The target is the 1.3S subunit of methylmalonyl-CoA carboxyltransferase from Rothia: MPQNSNSPQHPNEHTLHSNQDDLGPTIVCAPFAGYLTLLVGQGEHVDAGQKLAIVEALKVETLVTARTHGRVGRITHTDGSYVTGGQLLLTIVPE

The starting binder is a 120-residue nanobody (VHH): EVQLVESGGGLVQPGGSLTLSCAASGFTREILKMAWYRQAPGKKRELVAGVSSKGMTSYMDSVKGRFTISRDNAKNSVYLQMNSLRAEDTAVYYCAALVERSAKRVLMYWGQGTLVTVSS

Modelled complex:
């Protein structure tokens, strides 16, 4: 699996830009196992912070948001399907 | 005082059509997605069709090409046009709205359901 950096590791006053993540597609993975609800479709333009999906497990619903802007590439699961933690959900292709 | 009110259910013959409607009221936050679910007796509730706030639609495989979901943002309403109905489409249909609660949380609101019966 290509690497996906979601960890904030430099809480500075100035904005720190992502290094290697800006060079290729961003991989968006499920944070845990649960039922998937998609909020975007393939080819849709997204901005950083945009809500992409919801994963629901045992009455916990967590929003999955875009860390980069771009265009939604491949979506690998159908709306309403069950996913496992770490599973690839979709990609964001830089524009 | 959030409400989702479904209408349009009924008895229809195989091959027939129905339009389900759902009116949302009392929402003060963005409705991220509106959707139709259905549940037949003894079966799990299943997602039939959804439409996001930006107009992106999705459908379960068995209804693709027969059902069309649409959303009227001015009326806060969602519609499900159901064509070429089959006996297996018989179920209680529920309108649902996914609403942002906070930056990390959503709430799902449900209507009371409307019965669709497909039978000769």

The site spans several strands and loops of the target. It offers hydrophobic side chains at L39, I54 and L63, an accessible backbone at L38, acidic groups at E44 and D79, and a basic one at K51. Numbering is sequential along each chain and follows no antibody scheme.

In the starting complex, the binder's CDR1 lies across target T37, L38 and L39 and reaches target K51 and D79. CDR2 meets target G41 and D79, with binder L47 from the framework also resting on that aspartate. CDR3 contacts target T37, K51, I54, E61 and L63.

All structures and binding changes here are computed predictions, not measurements. Each design makes one substitution in the incumbent, meaning the best design so far, and is compared with it.

## Design 1: S58Y

S58Y, in CDR2, is predicted to weaken binding. The binder's serine sits against target D79 and hydrogen-bonds to it, whereas the tyrosine variant cannot be placed reliably. Tyrosine also has a hydroxyl, but carries it at the far end of a ring, probably too far out for the same bond. The starting design remains the incumbent.

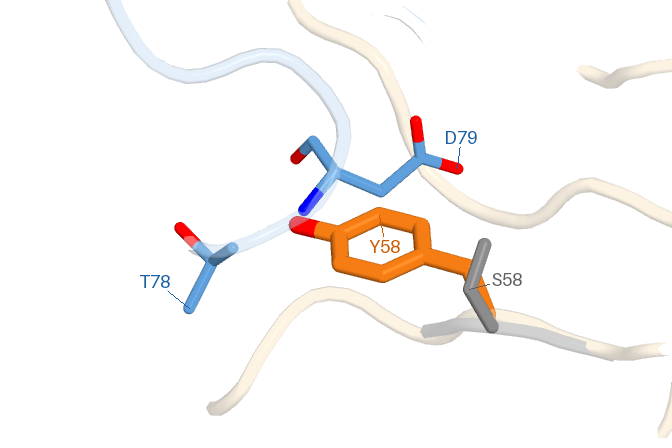
S58Y laid onto the earlier design's pose near target T78 and D79, with the old side chain gray, the new one orange and target residues blue. Each close-up shows one of several predicted models, with close polar atoms joined by dashes; the text counts only contacts that most of the models share.

## Design 2: S52W

S52W gives a predicted loss and is dropped. Binder S52, also in CDR2, only grazes target L39. A larger hydrophobic group could in principle cover more of that leucine, but tryptophan may be more than the space can hold. The variant's modelled position is too uncertain to confirm a clash.

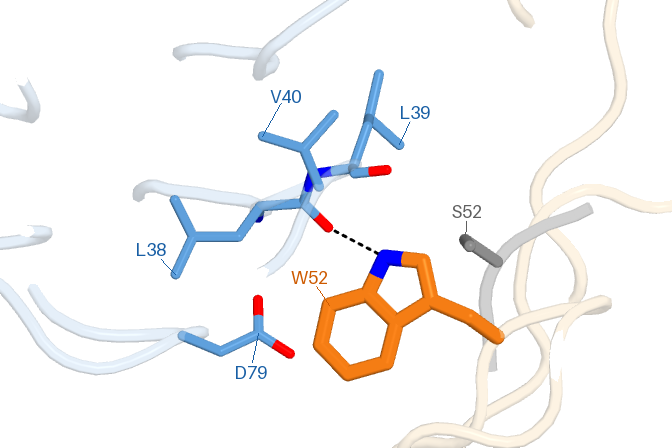
S52W with target L38, L39, V40 and D79.

## Design 3: K104N

K104N leaves predicted binding about the same, so the incumbent keeps its lysine. This CDR3 residue forms a backbone-to-backbone hydrogen bond with target L63. Such a bond needs no particular side chain, which may explain the tolerance, although there is no dependable pose to show that it survives with asparagine.

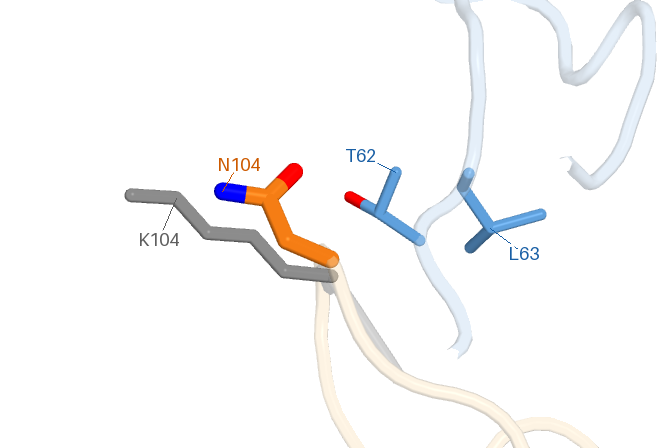
K104N beside target T62 and L63.

## Design 4: S52T

S52T is predicted to strengthen binding. Where the binder's serine hardly reaches target L39, threonine rests against it. Threonine keeps the hydroxyl and adds a methyl group, a suitable partner for a leucine side chain. Taken with the tryptophan result, this suggests that CDR2 has room here for a small addition but not a bulky one. The design becomes the incumbent, and T52 is carried forward.

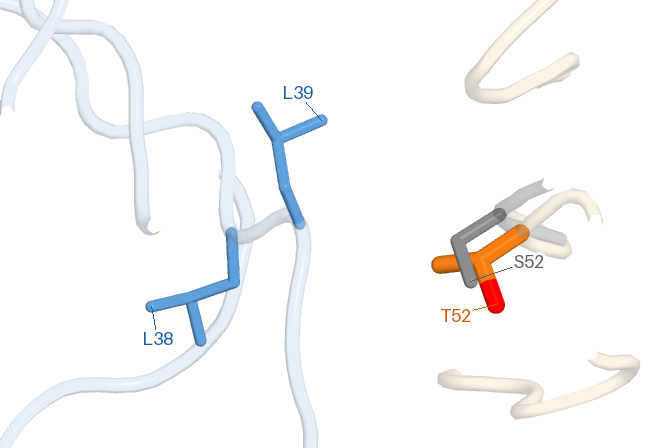
S52T next to target L38 and L39.

## Design 5: K54Y

A predicted loss follows from K54Y, and the incumbent stands. Binder K54, in CDR2, forms a salt bridge with target E44. Tyrosine has no positive charge to offer the glutamate, so losing that pairing is a plausible cause. Where the ring itself would go is unresolved.

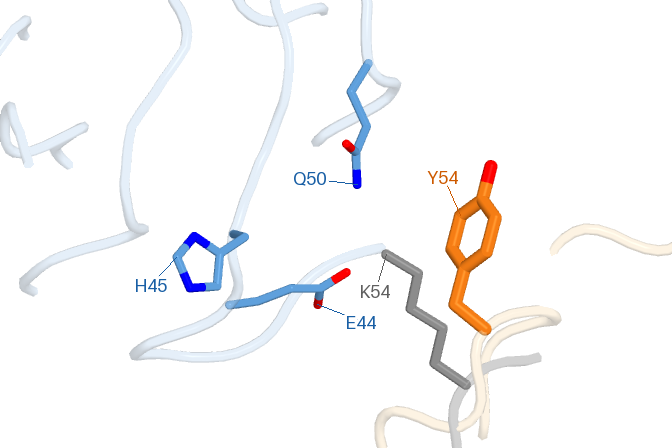
K54Y with target E44, H45 and Q50.

## Design 6: K33M

K33M is predicted to weaken binding sharply. Binder K33, in CDR1, lies against target T37 and L39, hydrogen-bonds to the backbone of target L38 and forms a salt bridge with target D79. Methionine is a fair mimic of lysine's flexible hydrocarbon stem but lacks the ammonium tip. The variant has no trustworthy pose, though the chemistry suggests that the stem alone is insufficient. Lysine stays.

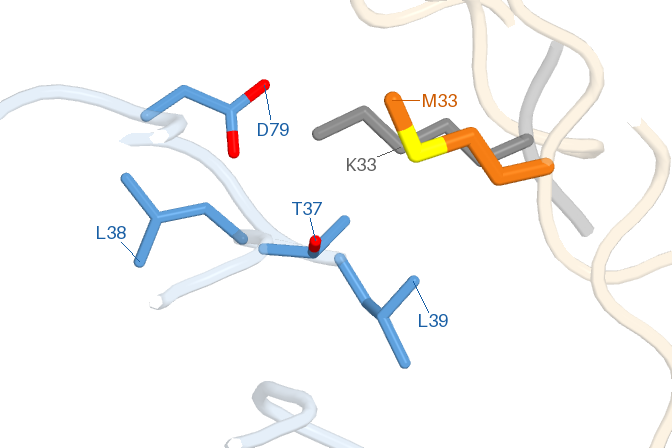
K33M among target T37, L38, L39 and D79.

## Design 7: K33Q

K33Q brings a large predicted loss and is not kept. Glutamine can donate hydrogen bonds, but it is neutral and shorter than lysine. It cannot reproduce the salt bridge to target D79 and may not reach the target's L38 backbone. Its actual contacts are uncertain, but a polar end group does not appear to be enough in itself.

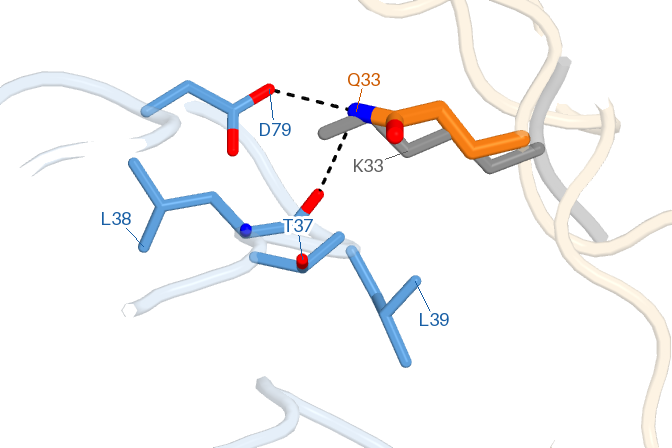
K33Q with target T37, L38, L39 and D79.

## Design 8: K33H

With K33H, predicted binding is essentially unchanged. Histidine stays against target T37 and makes a hydrogen bond to target D79 in place of the salt bridge. The contacts with target L38 and L39 disappear, as does one between binder L47 and target G80.

The ring may hold a donor toward the aspartate in a way that glutamine does not, but the contacts do not explain why the other losses cost so little. The incumbent retains K33.

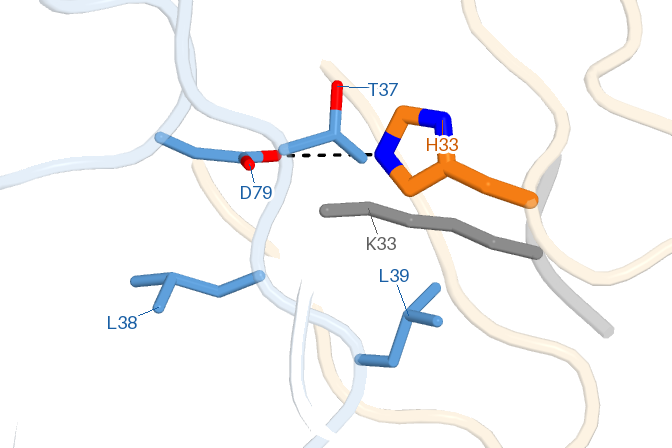
K33H shown against target T37, L38, L39 and D79.

## Design 9: K33I

The outcome for K33I is a large predicted loss, leaving the incumbent as it is. Isoleucine has no side-chain donor for target D79 or the target's L38 backbone, and no reliable placement emerges for it. As with methionine, a likely problem is that a hydrocarbon takes the place of the group that partners the carboxylate.

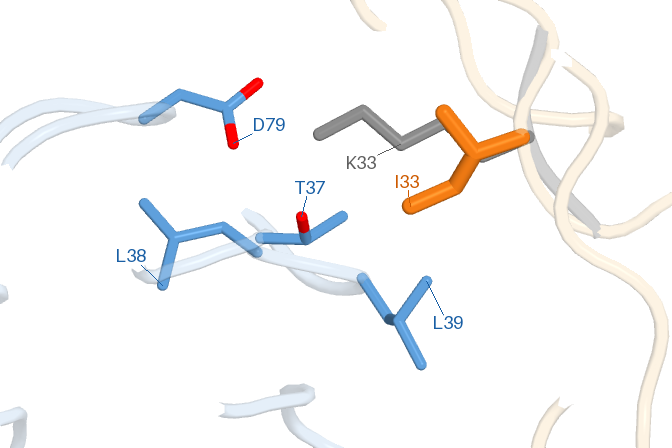
K33I laid onto the earlier design's pose, with target T37, L38, L39 and D79.

## Design 10: S58N

S58N is predicted to weaken binding, so serine is retained. The hydrogen bond from binder S58 to target D79 is lost, and asparagine makes only glancing contact with that residue. An amide can bond to a carboxylate, so the difficulty is probably geometric: the donor sits farther from the CDR2 backbone and points in a different direction.

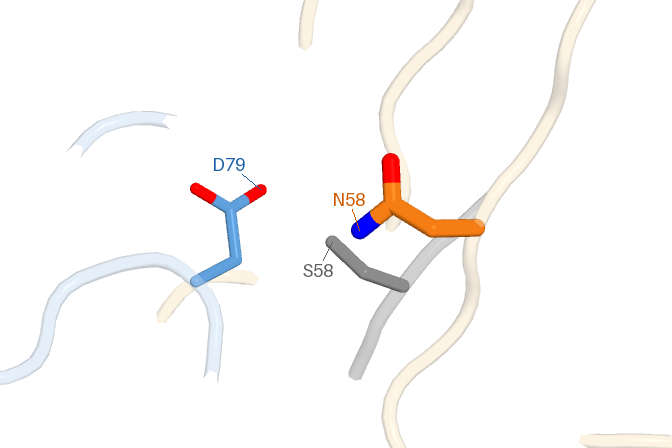
S58N beside target D79.

## Design 11: L32T

L32T comes out as a predicted loss and is set aside. In the incumbent, this CDR1 leucine leans on target K51. Although lysine ends in a charge, its stem is a useful hydrophobic surface, and the shorter, more polar threonine may cover it less well. That remains an inference, since the variant's pose is uncertain.

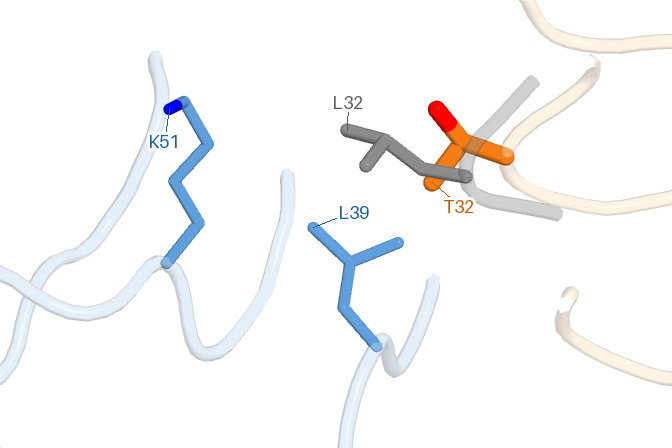
L32T near target L39 and K51.

## Design 12: M108A

M108A makes no appreciable difference to predicted binding. Methionine and alanine alike only brush target E61 from this CDR3 position. Since most of the side chain can go without a clear effect, it probably contributes little to the interface. The incumbent keeps M108.

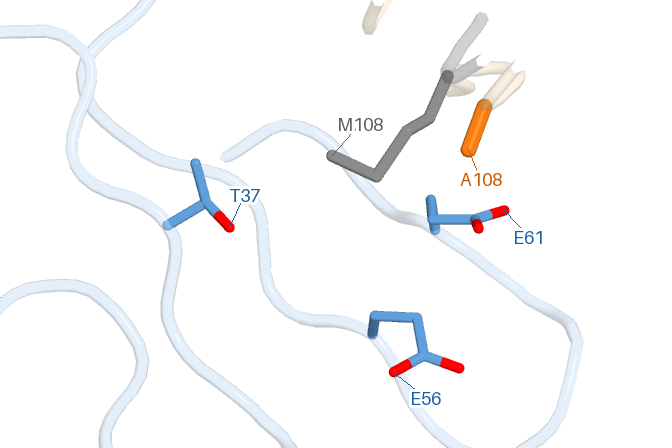
M108A with target T37, E56 and E61.

## Design 13: L98I

L98I yields a predicted gain. In the incumbent, this CDR3 leucine contacts target L39 and I54, while isoleucine keeps only the contact with I54, so the contacts alone do not account for the improvement. Both side chains suit a hydrophobic patch, and branching closer to the backbone may improve the fit or steady the base of the loop. The new incumbent carries S52T+L98I.

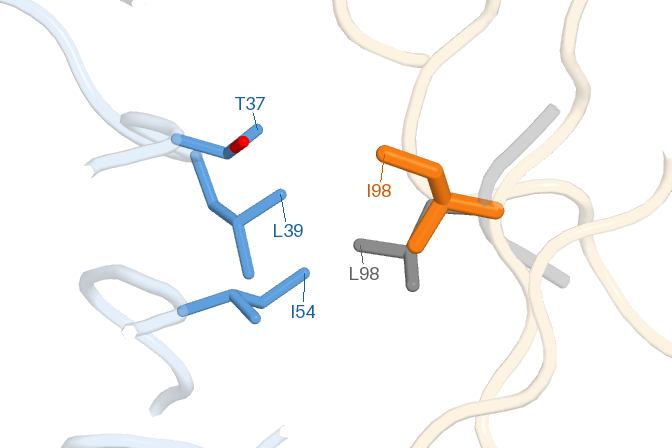
L98I alongside target T37, L39 and I54.

## Design 14: K33V

K33V is predicted to weaken binding greatly and is discarded. Valine has neither the reach nor the charge with which binder K33 links the target's L38 backbone and D79. Its placement is unreliable, but the outcome agrees with methionine and isoleucine: nonpolar side chains of quite different shapes all seem poorly suited to this spot.

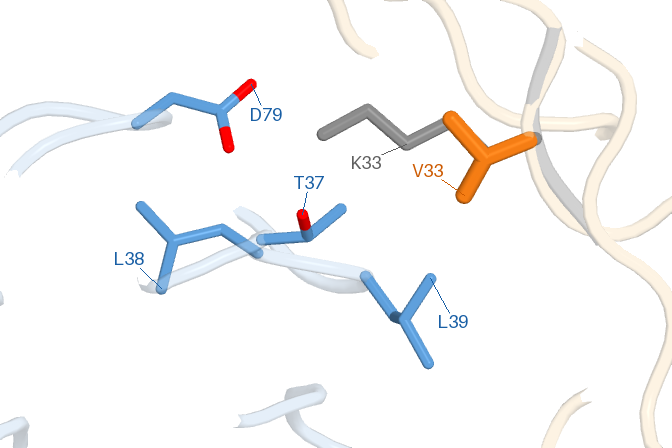
K33V laid onto the earlier design's pose, near target T37, L38, L39 and D79.

## Design 15: K54I

K54I produces a predicted loss. Isoleucine still touches target E44, but nonpolar contact replaces the lysine's salt bridge. Together with the tyrosine result, this suggests that the glutamate is better served by a flexible, positively charged neighbor than by uncharged bulk. Binder K54 stays.

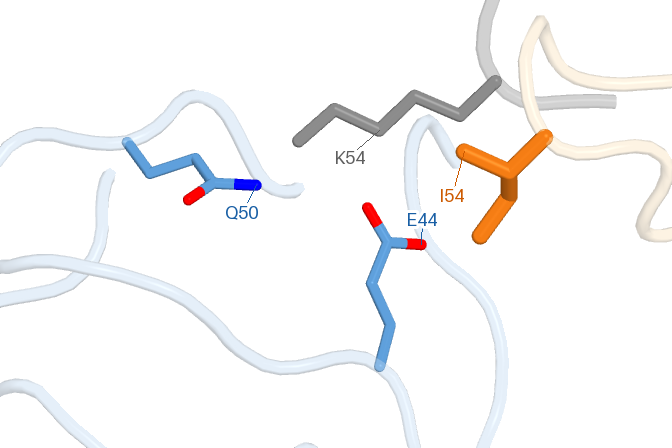
K54I next to target E44 and Q50.

## Design 16: S58R

S58R causes a large predicted loss and is not carried forward. On charge alone, arginine looks like a good partner for target D79. However, the binder's small serine already reaches that residue, and binder K33 already supplies a positive charge. A long cation may simply crowd the spot, though the variant is not positioned well enough to show this.

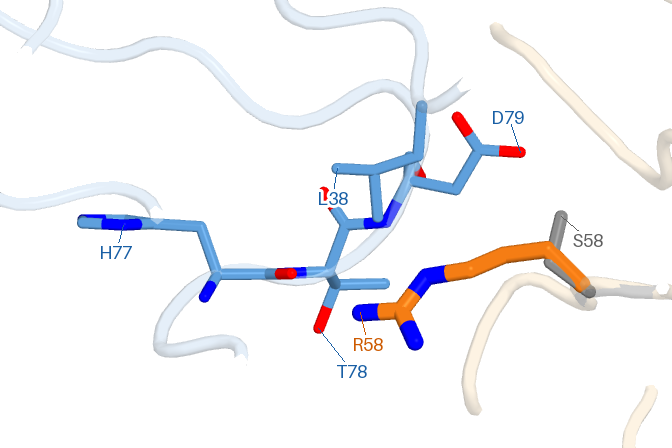
S58R laid onto the earlier design's pose, with target L38, H77, T78 and D79.

## Design 17: S58D

S58D is predicted to weaken binding severely, and the incumbent holds. The substitution removes the hydroxyl that bonds to target D79 and introduces a second carboxylate nearby. No clear pose results, but a missing donor combined with repulsion between like charges is a reasonable explanation.

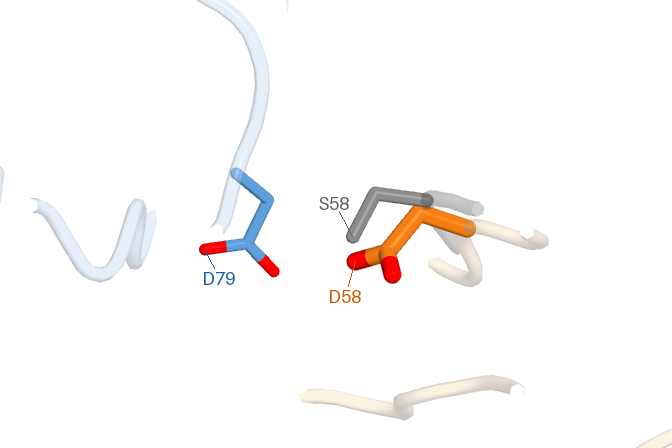
S58D with target D79.

## Design 18: S58Y

S58Y, now on the S52T+L98I background, gives a large predicted loss. Once again the tyrosine variant has no dependable placement, and the ring probably cannot reproduce serine's close hydrogen bond to target D79. The penalty is greater than in design 1, against a different incumbent, and the contacts do not say why. Serine is kept.

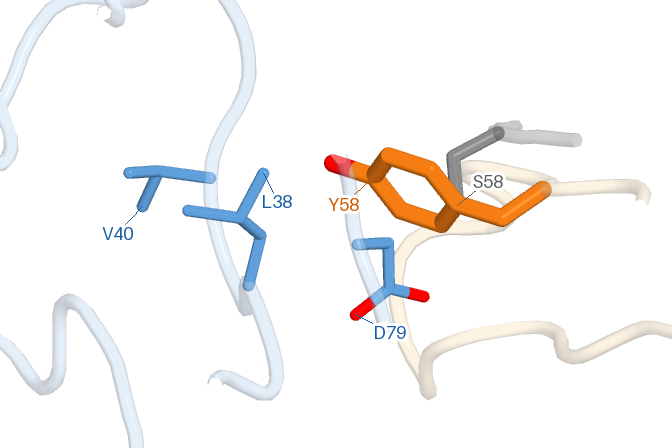
S58Y near target L38, V40 and D79.

## Design 19: M56S

M56S is predicted to strengthen binding by a wide margin. The binder's methionine lies against target G41, whereas serine hydrogen-bonds to target E44. Its CDR2 neighbors change partners too. Binder T52 moves its packing from target L39 to V40 and gains a hydrogen bond to target E44. Binder K54 gives up its salt bridge with that glutamate and bonds to the backbone of target H45.

Removing the long methionine plausibly lets the loop settle with its hydroxyls around the carboxylate, so the gain may reflect the whole rearrangement. This design becomes the incumbent.

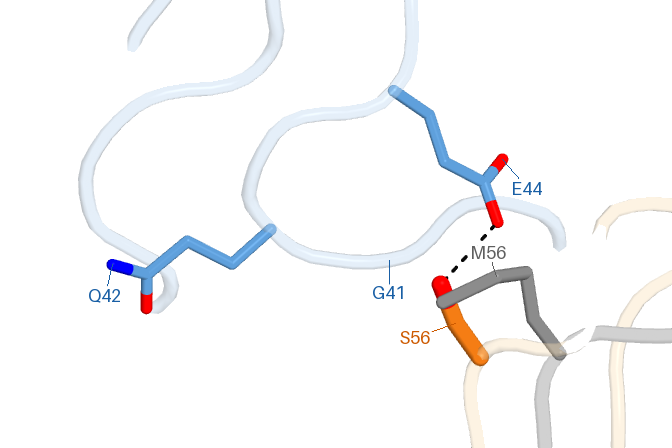
M56S with target G41, Q42 and E44.

## The resulting design

The best design overall carries S52T+M56S+L98I: EVQLVESGGGLVQPGGSLTLSCAASGFTREILKMAWYRQAPGKKRELVAGVTSKGSTSYMDSVKGRFTISRDNAKNSVYLQMNSLRAEDTAVYYCAAIVERSAKRVLMYWGQGTLVTVSS

It shows a large predicted gain over the start, with moderate confidence in the modelled interface. In this complex, binder I98 contacts both L39 and I54 of the target, and binder D61 in the framework hydrogen-bonds to target T78.

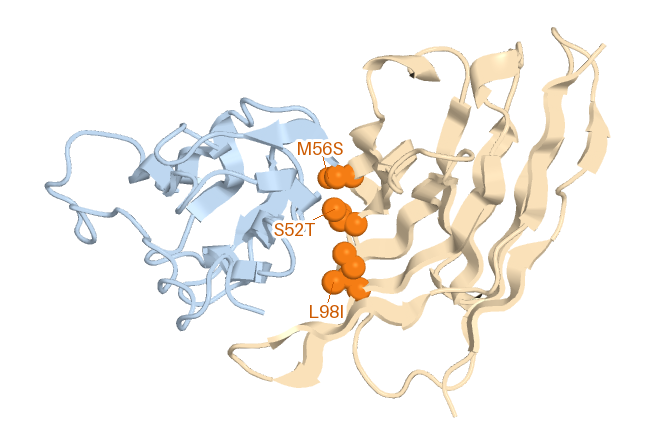
The whole final complex, with the target pale blue, the binder pale orange and the side chains that differ from the start as orange spheres.

## What this target wants from a binder

The predictions favor well-placed hydrogen-bond donors around target D79. At binder position 33, that means lysine, which also reaches the target's L38 backbone, with histidine the only comparable alternative tried. Methionine, glutamine, isoleucine and valine all bring large predicted losses. At binder position 58, serine beats every replacement tried, so added bulk and either charge are best avoided.

Around target E44, the predictions favor small hydroxyl-bearing residues in CDR2: threonine at 52 and serine at 56, rather than tryptophan or methionine respectively. Lysine at binder position 54 is preferred to tyrosine or isoleucine, although those comparisons come before the loop changes its contacts.

The target's L39, I54 and L63 are met by branched hydrophobic residues, binder I98 and V106, and leucine is favored over threonine at binder position 32. Target K51 pairs with binder E100 and the backbone of binder S102 and A103. Of these CDR3 residues only position 98 is varied, so the roles of the others rest on the modelled structure alone. Binder positions 104 and 108 each tolerate the one substitution tried. Overall, the predictions favor compact donors facing the target's acids, a lysine long enough to link its aspartate and backbone, and aliphatic side chains over its hydrophobic patch.